Researcher: The binder covers a mixed patch of the target, made of helices, strands and loops. Phenylalanines and an alanine give it greasy spots, and many lysines and arginines surround them with positive charge, broken by a few glutamates. The target is a PAS domain S-box protein from Comamonadaceae, and the binder is a small helical protein.
Target sequence: MRMPAYTEAAGWDLYRAIVEQSQEAIIFADREGLIRLWNRGAEVLFGYEAASMLGRNLEVIVPEKFRRAHNEGFRKAVSAGQTRHEGRVLTTRACHKYGSRLYVDLSFGLLKDASGTVMGAYAIGRDATARYMEQTALRLRAEGHTG
Starting binder: GDDDFFSAEEANEFFEELKEILERFAEDEGIDEDDASALLELFEEGEKEQSDEDVRDYFNMARIILYFGGFSDDQAERLFRRFERERRRWRRRR

Backbone model:
């Protein structure tokens, strides 16, 4: 039985089972941006096994040219105590372990403890590469472009 | 060529226009400088030669940063419509 980064002392946990068995990628990064949860869906999506990702900085899956801006935005969100869970799904380019072009659909949230203290951020996502490339081609065609 | 959207000079101008749009929007909406800082960082010294695909990757990251930056959904949508209008204007120059 695989346990998530936040473990209980014993027993089978329905929440843990849902997270572990989900086909969606589920990731949690603490206040410092260090990955503490990386489920099977995340392993499949990004190509990295959980054992190699736990404790690493989330920036590993962020394209290098965007890391500085991403890290600043992350730091501000967690330090400012932003609390909104947003149902919005955002499409972005991400880094796959083997360098293949990857677009992902992600939704984000801040995780707070009972006192309202931000513990970090979580993301839930899935592969969007084929859909994104098709939609981009259709948009360019509709705008009258031939290339 | 067929992948190039801008020359290096045009790319710099384009990203400077995006920064100006952001700065005016933040002032008009009363948005804290700190809330806009990550997005300004993203647009700082944009790529000198940008394909349309590269610009879209920037716009996709900008949406994520807007989410983190505390912008309301309405603010983010209005701001992004201005960015996209500017991108289309520059695209048409080609």
């Amino acid at each position: 039985m695989r346990m998530p980064a936040y473990t209980e002392a014993a027993g089978w946990d329905l929440y843990r089972a849902i997270v572990e068995q989900s086909q969606e990628a589920i990731i949690f990064a603490d206040r410092e941006g260090l990955i503490r949860l990386w489920n099977r869906g995340a392993e499949v999506l990004f190509g990295y096994e959980a054992a190699s990702m736990l404790g690493r900085n989330l920036e590993v899956i962020v394209p290098e040219k965007f890391r500085r801006a991403h890290n600043e935005g992350f730091r501000k969100a967690v330090s400012a105590g932003q609390t909104r869970h947003e149902g919005r799904v955002l499409t972005t380019r991400a880094c796959h372990k083997y360098g293949s072009r990857l677009y992902v659909d992600l939704s984000f949230g801040l995780l707070k403890d009972a006192s309202g203290t931000v513990m970090g951020a979580y993301a839930i996502g899935r592969d969007a590469t084929a859909r994104y490339m098709e939609q981009t081609a259709l948009r360019l065609r509709a705008e009258g472009h031939t290339g | 060529g067929d992948d190039d959207f801008f020359s290096a000079e045009e790319a710099n101008e384009f990203f400077e226009e995006l920064k100006e749009i952001l700065e005016r929007f933040a002032e008009d909406e009363g948005i804290d400088e700190d809330d806009a800082s990550a997005l300004l960082e993203l647009f700082e010294e944009g790529e000198k030669e940008q394909s349309d695909e590269d610009v879209r990757d920037y716009f996709n990251m900008a949406r994520i940063i807007l989410y983190f930056g505390g912008f309301s959904d309405d603010q983010a949508e209005r701001l992004f419509r201005r960015f996209e209008r500017e991108r289309r204007r520059w695209r048409r120059r080609r």
What holds the two together at the start?

Modeller: Two binder helices do most of the work. On one, Leu42 rests against target Phe66 and Ala69, while Glu41 pairs with target Arg68. On the next, Asp57 forms a salt bridge with target Arg93, and Ile64, Ile65, Tyr67 and Phe68 cover non-polar ground. All of this is computed: a structure prediction model supplies both the poses and the verdicts on binding, and no assay has tested them.

Researcher: Take p.Ser72Thr first. Ser72 sits in a binder loop and has no steady contact with the target. What does the extra methyl group do?

Modeller: The mutant is predicted to bind about as well as the parent sequence, so the parent stays. The backbone of Thr72 now hydrogen-bonds to target Arg84, but binder Tyr67 loses its contact with target Glu86. The added methyl itself finds no partner, which may be why little changes.

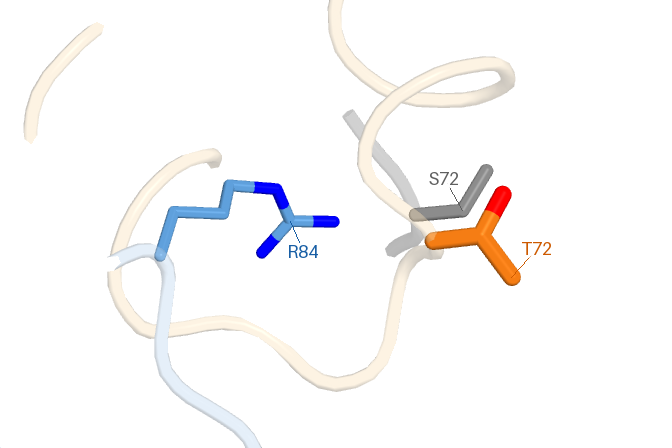
p.Ser72Thr near target Arg84, with the old binder laid onto the new pose; old side chain gray, new one orange, target residues blue. Dashes in these pictures mark polar contacts in a single prediction; only those that persist from model to model count as bonds in the text.

Researcher: Now a double mutant, p.Glu41Pro/p.Glu53Gln. Glu41, on a helix, touches target Arg68 and Ala69 and forms a salt bridge with Arg68. Glu53, in a loop, forms one with target Arg101.

Modeller: The pair is predicted to impair binding, and the parent sequence is kept. Pro41 still touches Arg68 and Ala69 but cannot pair with the arginine, a role binder Glu44 takes over. Gln53 hydrogen-bonds to target Arg101 and Tyr103. Nearby, binder Ser37 switches its hydrogen bond from target Glu72 to Lys76, and binder Ala38 leaves Glu72. Proline fits poorly inside a helix, a likely part of the problem, but the two mutations are not separated.

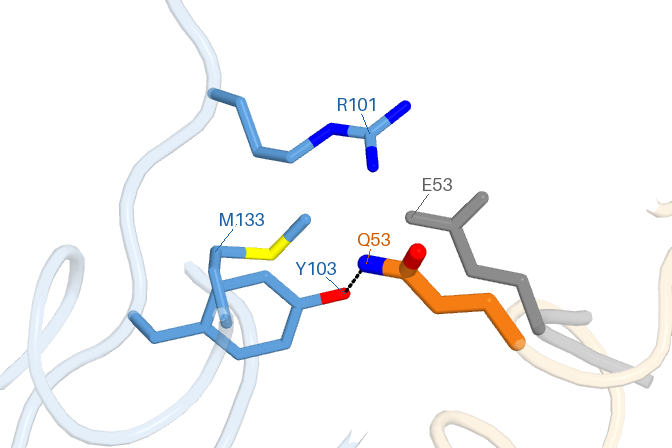
p.Glu53Gln beside target Arg101, Tyr103 and Met133.

Researcher: What about p.Asp2Asn, near the start of the binder chain? Asp2 has no steady contact with the target.

Modeller: The predicted effect is positive, so this mutant becomes the parent sequence. Asn2 only grazes target Leu140, and binder Phe68 gains a contact with target His70. The change removes a negative charge, but contacts this slight don't explain the gain.

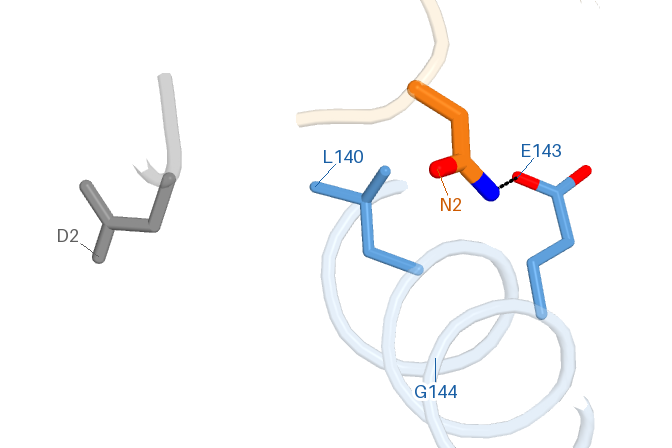
p.Asp2Asn near target Leu140, Glu143 and Gly144, with the old binder laid onto the new pose.

Researcher: With Asn2 in place, consider p.Leu42Pro. Leu42 lies on the same helix as Glu41 and presses against target Phe66 and Ala69.

Modeller: Predicted affinity is far lower, and the parent sequence stands. The model no longer finds a placement for the binder that it trusts, so there are no new contacts to read. Proline probably disturbs the helix and also gives up much of leucine's greasy bulk.

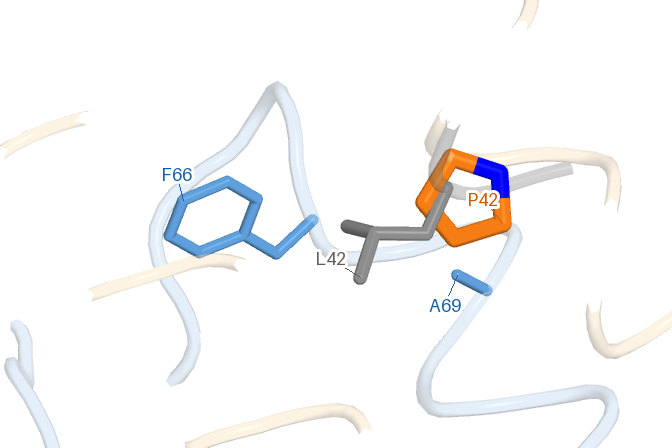
p.Leu42Pro at target Phe66 and Ala69, with the mutant laid onto the earlier design's pose.

Researcher: Next, p.Ser37Met/p.Arg56His. Ser37 hydrogen-bonds to target Glu72. Arg56, on the following helix, touches target Thr136 and sits near target Arg139, a residue of like charge.

Modeller: This mutant is much less likely to bind, by the model, and it is not carried forward. Again no reliable pose emerges. Methionine cannot replace serine's hydrogen bond, which may contribute, but the pair alone can't show which mutation matters more.

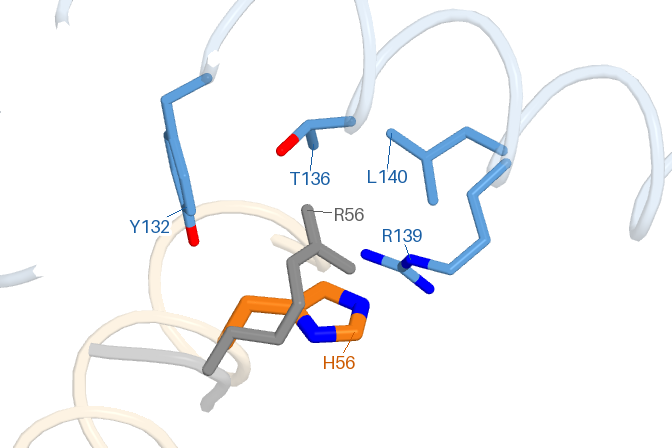
p.Arg56His near target Tyr132, Thr136, Arg139 and Leu140.

Researcher: Consider p.Glu45Gln alone. Glu45 lies against target Lys65. The size hardly changes, but the charge goes.

Modeller: It is predicted to weaken binding severely, so the parent sequence stays. Gln45 moves over to target Arg68. Binder Arg87 gains a salt bridge with target Glu143, while Tyr67 lets go of target Arg84 and Phe68 loses His70 and Gly73. The likely reason is the missing negative charge, since both Lys65 and Arg68 are positive.

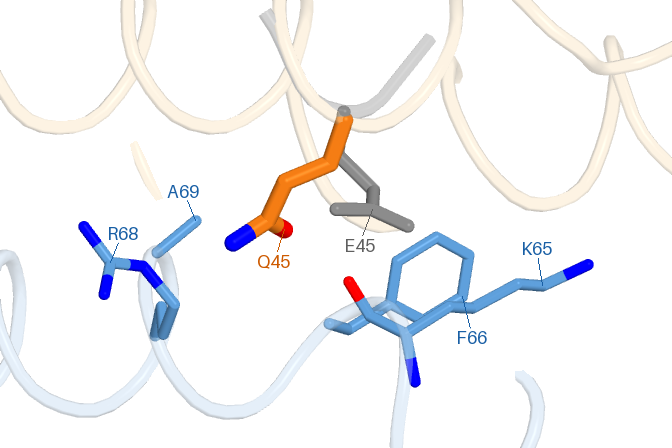
p.Glu45Gln beside target Lys65, Phe66, Arg68 and Ala69.

Researcher: And p.Leu42Trp/p.Glu45Arg? That puts a large aromatic ring where Leu42 meets target Phe66 and Ala69, and a positive charge where Glu45 meets target Lys65.

Modeller: The predicted effect is strongly negative, and the parent sequence remains. The model has no trustworthy pose to offer. Arg45 would bring like charge towards Lys65, and tryptophan may be too big for leucine's place. The two can't be told apart here, though other single mutations at each position also fare badly.

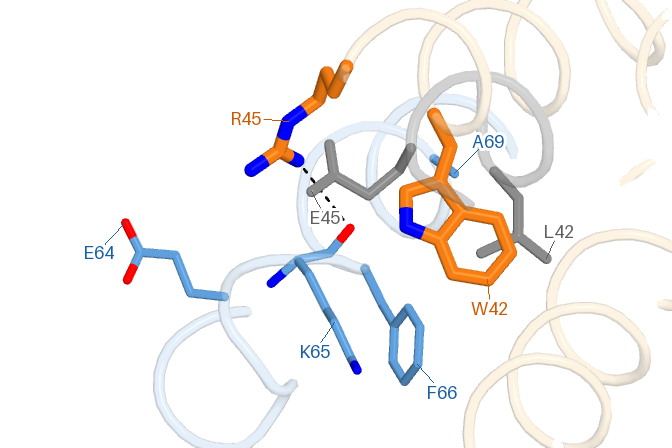
p.Leu42Trp/p.Glu45Arg near target Glu64, Lys65, Phe66 and Ala69.

Researcher: What if a greasy residue only shrinks, as in p.Ile65Ala? Ile65 sits on the helix after Leu42's and rests on target Ala69.

Modeller: The model expects much poorer binding, so the mutant is set aside. It can't place the binder with any certainty. Alanine is non-polar too, so the lost bulk is the probable cause.

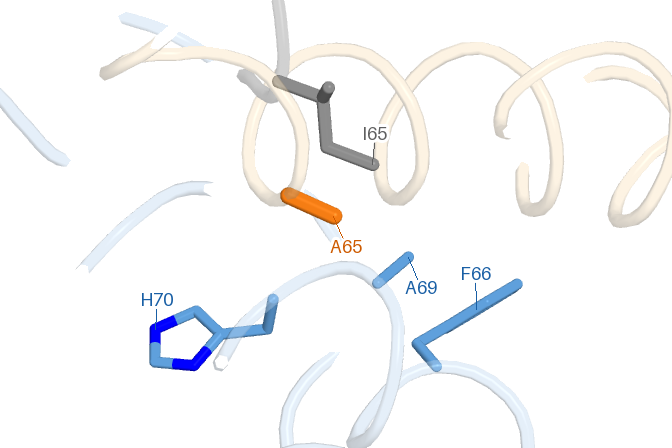
p.Ile65Ala near target Phe66, Ala69 and His70.

Researcher: Now p.Asp54Trp/p.Arg56Ile, which swaps two charged residues for non-polar ones. In the parent, Asp54 lightly touches target Arg101, and Arg56 meets Thr136 close to Arg139.

Modeller: Predicted affinity drops steeply, and the parent sequence is unchanged. No dependable pose comes back. Trp54 can't offer the negative charge that suits Arg101, one plausible factor, but the mutations come together and neither can be blamed alone.

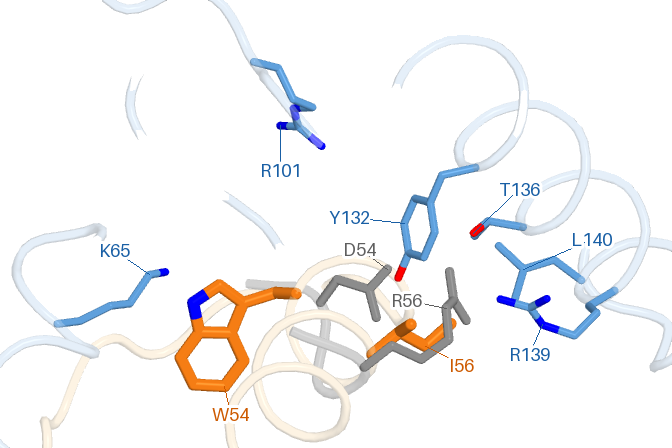
p.Asp54Trp/p.Arg56Ile near target Lys65, Arg101, Tyr132, Thr136, Arg139 and Leu140.

Researcher: Try a swap that keeps the charge, p.Arg91Lys. Arg91, on the binder's last helix, forms a salt bridge with target Glu143.

Modeller: The mutant is less likely to bind, by the model, and the parent sequence is retained. Lys91 has no steady contact with the target, and binder Phe68 loses target His70. Positive charge alone seems not to be enough here; arginine's larger charged group probably holds Glu143 better.

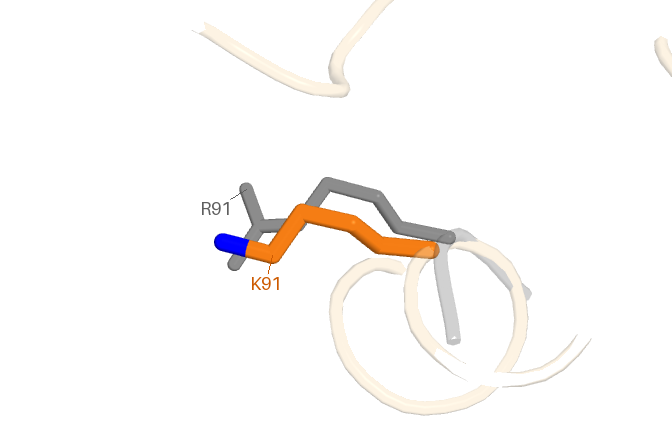
p.Arg91Lys, with the old binder laid onto the new pose and no target residue close enough to be drawn.

Researcher: Then p.Asp54Tyr/p.Ile64Val. Asp54 has that light touch on target Arg101, and Ile64 rests against target Leu90, Thr92 and Phe108.

Modeller: Together they are predicted to impair binding badly, so the parent sequence holds. Val64 keeps all three of isoleucine's contacts, while Tyr54 only brushes target Lys65. Binder Tyr67 loses Arg84, and Phe68 loses His70. Losing aspartate's charge beside basic residues may matter, but the contacts don't account for so large a drop or divide it between the mutations.

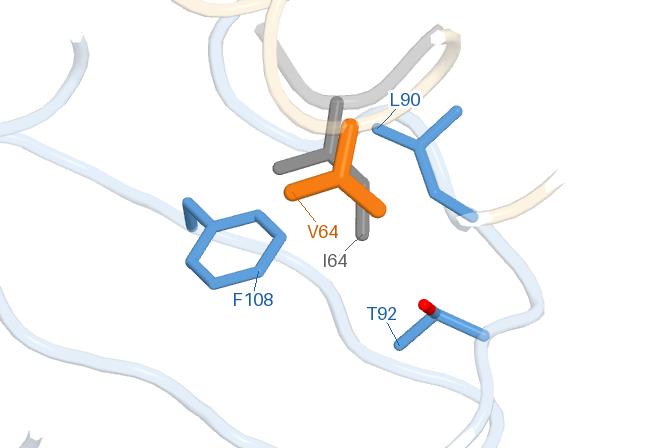
p.Ile64Val at target Leu90, Thr92 and Phe108.

Researcher: Phe68 keeps coming up. What does p.Phe68His do? The phenylalanine fits against target His70, Gly73, Phe74, Ala77 and Phe108.

Modeller: It is predicted to weaken binding, and the parent sequence stays. His68 has only faint contacts, with target Ala77, Gln82, Thr83 and His85. Binder Asp73 gains a salt bridge with target Arg88, while Glu41 no longer lies against Arg68. Histidine is also a ring, but a smaller and more polar one, so it probably suits this greasy spot less.

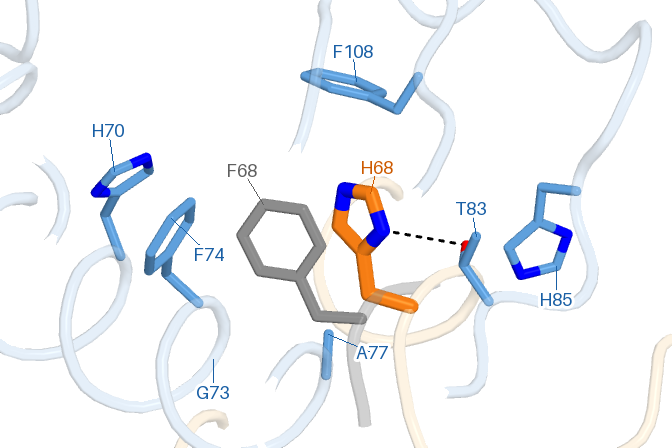
p.Phe68His near target His70, Gly73, Phe74, Ala77, Thr83, His85 and Phe108.

Researcher: Can p.Arg56His be judged alone? The old arginine touches target Thr136 and lies near the like-charged Arg139.

Modeller: Alone, it is predicted to impair binding, plainly but less than when joined to p.Ser37Met, which suggests that the methionine adds harm of its own. The parent sequence is kept. His56 hydrogen-bonds to Arg139 and rests on it, but leaves Thr136. Binder Arg87 pairs with target Glu143, and Tyr67 loses Arg84. The contacts don't clearly explain the drop.

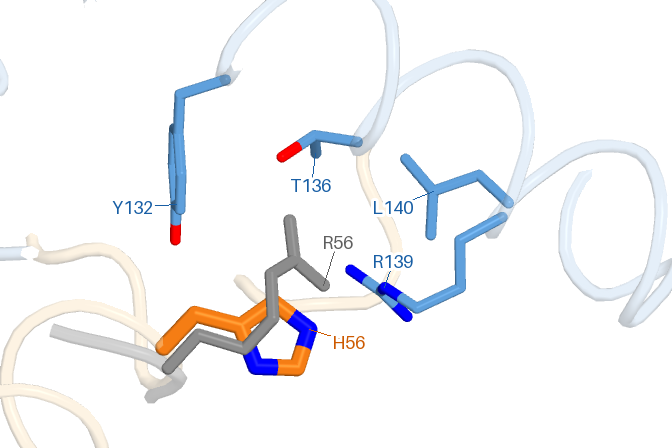
p.Arg56His alone, near target Tyr132, Thr136, Arg139 and Leu140.

Researcher: Consider p.Glu41Met/p.Ile65Leu. Glu41 pairs with target Arg68 and touches Ala69, and Ile65 also rests on Ala69.

Modeller: The pair is predicted to strengthen binding, and it becomes the parent sequence. Met41 reaches target Arg68, Ala69 and Glu72, and Leu65 stays on Ala69. Binder Asp73 gains a salt bridge with target Arg84. Methionine's long, non-polar chain may make better use of this surface than glutamate does, though the share of each mutation is unknown.

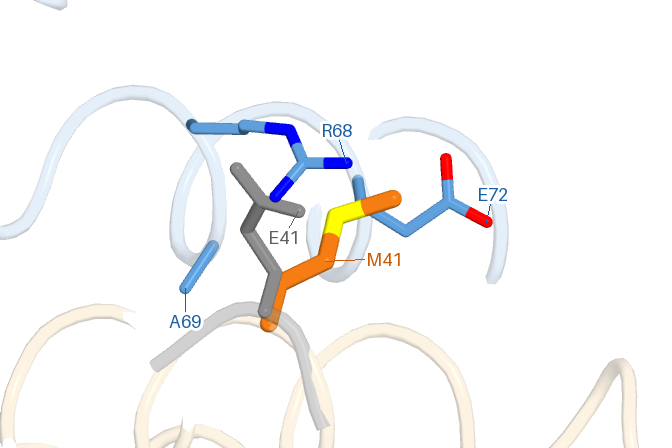
p.Glu41Met beside target Arg68, Ala69 and Glu72.

Researcher: On that new parent, what of p.Glu44Arg/p.Arg56Glu? Glu44 forms a salt bridge with target Arg68, and Arg56 sits by Thr136 and the like-charged Arg139.

Modeller: The predicted effect is strongly negative, so the parent sequence stands. Glu56 does pair with Arg139, and binder Asp54 and Asp57 both pair with target Arg101. But Arg44 has no steady partner, Met41 loses Ala69, Glu45 loses Lys65 and Ile64 loses Phe108. Arg44 puts positive charge where the target is already positive, a likely part of the cost, but the mutations aren't separated.

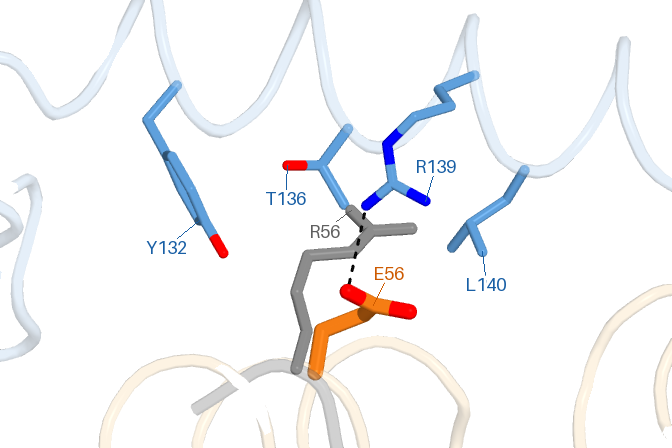
p.Arg56Glu near target Tyr132, Thr136, Arg139 and Leu140.

Researcher: Which sequence is the best overall?

Modeller: The one carrying p.Asp2Asn/p.Glu41Met/p.Ile65Leu, which is predicted to bind better than the starting design.
Final binder: GNDDFFSAEEANEFFEELKEILERFAEDEGIDEDDASALLMLFEEGEKEQSDEDVRDYFNMARILLYFGGFSDDQAERLFRRFERERRRWRRRR

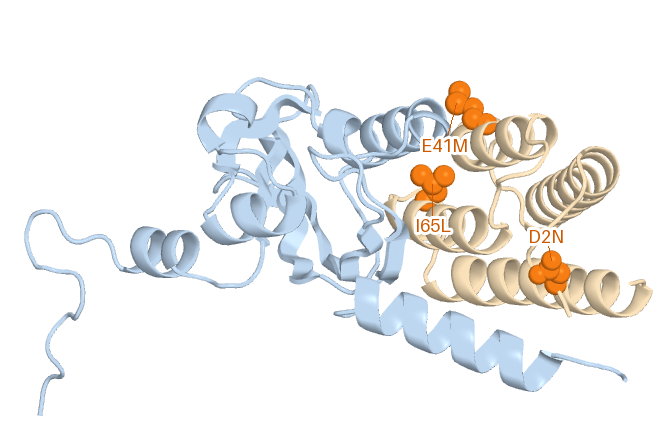
The whole final complex, target pale blue and binder pale orange, with the side chains that differ from the start as orange spheres.

Researcher: So what does this target want from a binder?

Modeller: The predictions favor a non-polar core edged with well-placed charge. Binder position 42 needs leucine's greasy bulk against target Phe66 and Ala69; proline fails there, and tryptophan fails in a pair. Position 65 needs more than alanine: isoleucine serves, and leucine belongs to an improving pair. Position 68 favors phenylalanine over histidine.

Around that core, keep glutamate at 45, facing target Lys65, and arginine rather than lysine at 91, for Glu143. Position 41 can lose its charge, as methionine is part of a favored pair, while proline is part of a poor one. Arginine at 56 is best left alone, despite its like-charged neighbor.

Other lessons are less certain. Negative residues at 44 and 54 look worth keeping near the target's arginines and lysines, but their replacements were only tried in pairs. Asp57, which pairs with target Arg93, was never changed, so its value rests on the modelled contacts alone. Above all, avoid proline within the contact helices, shrunken greasy residues, and positive charge aimed at the target's basic patch.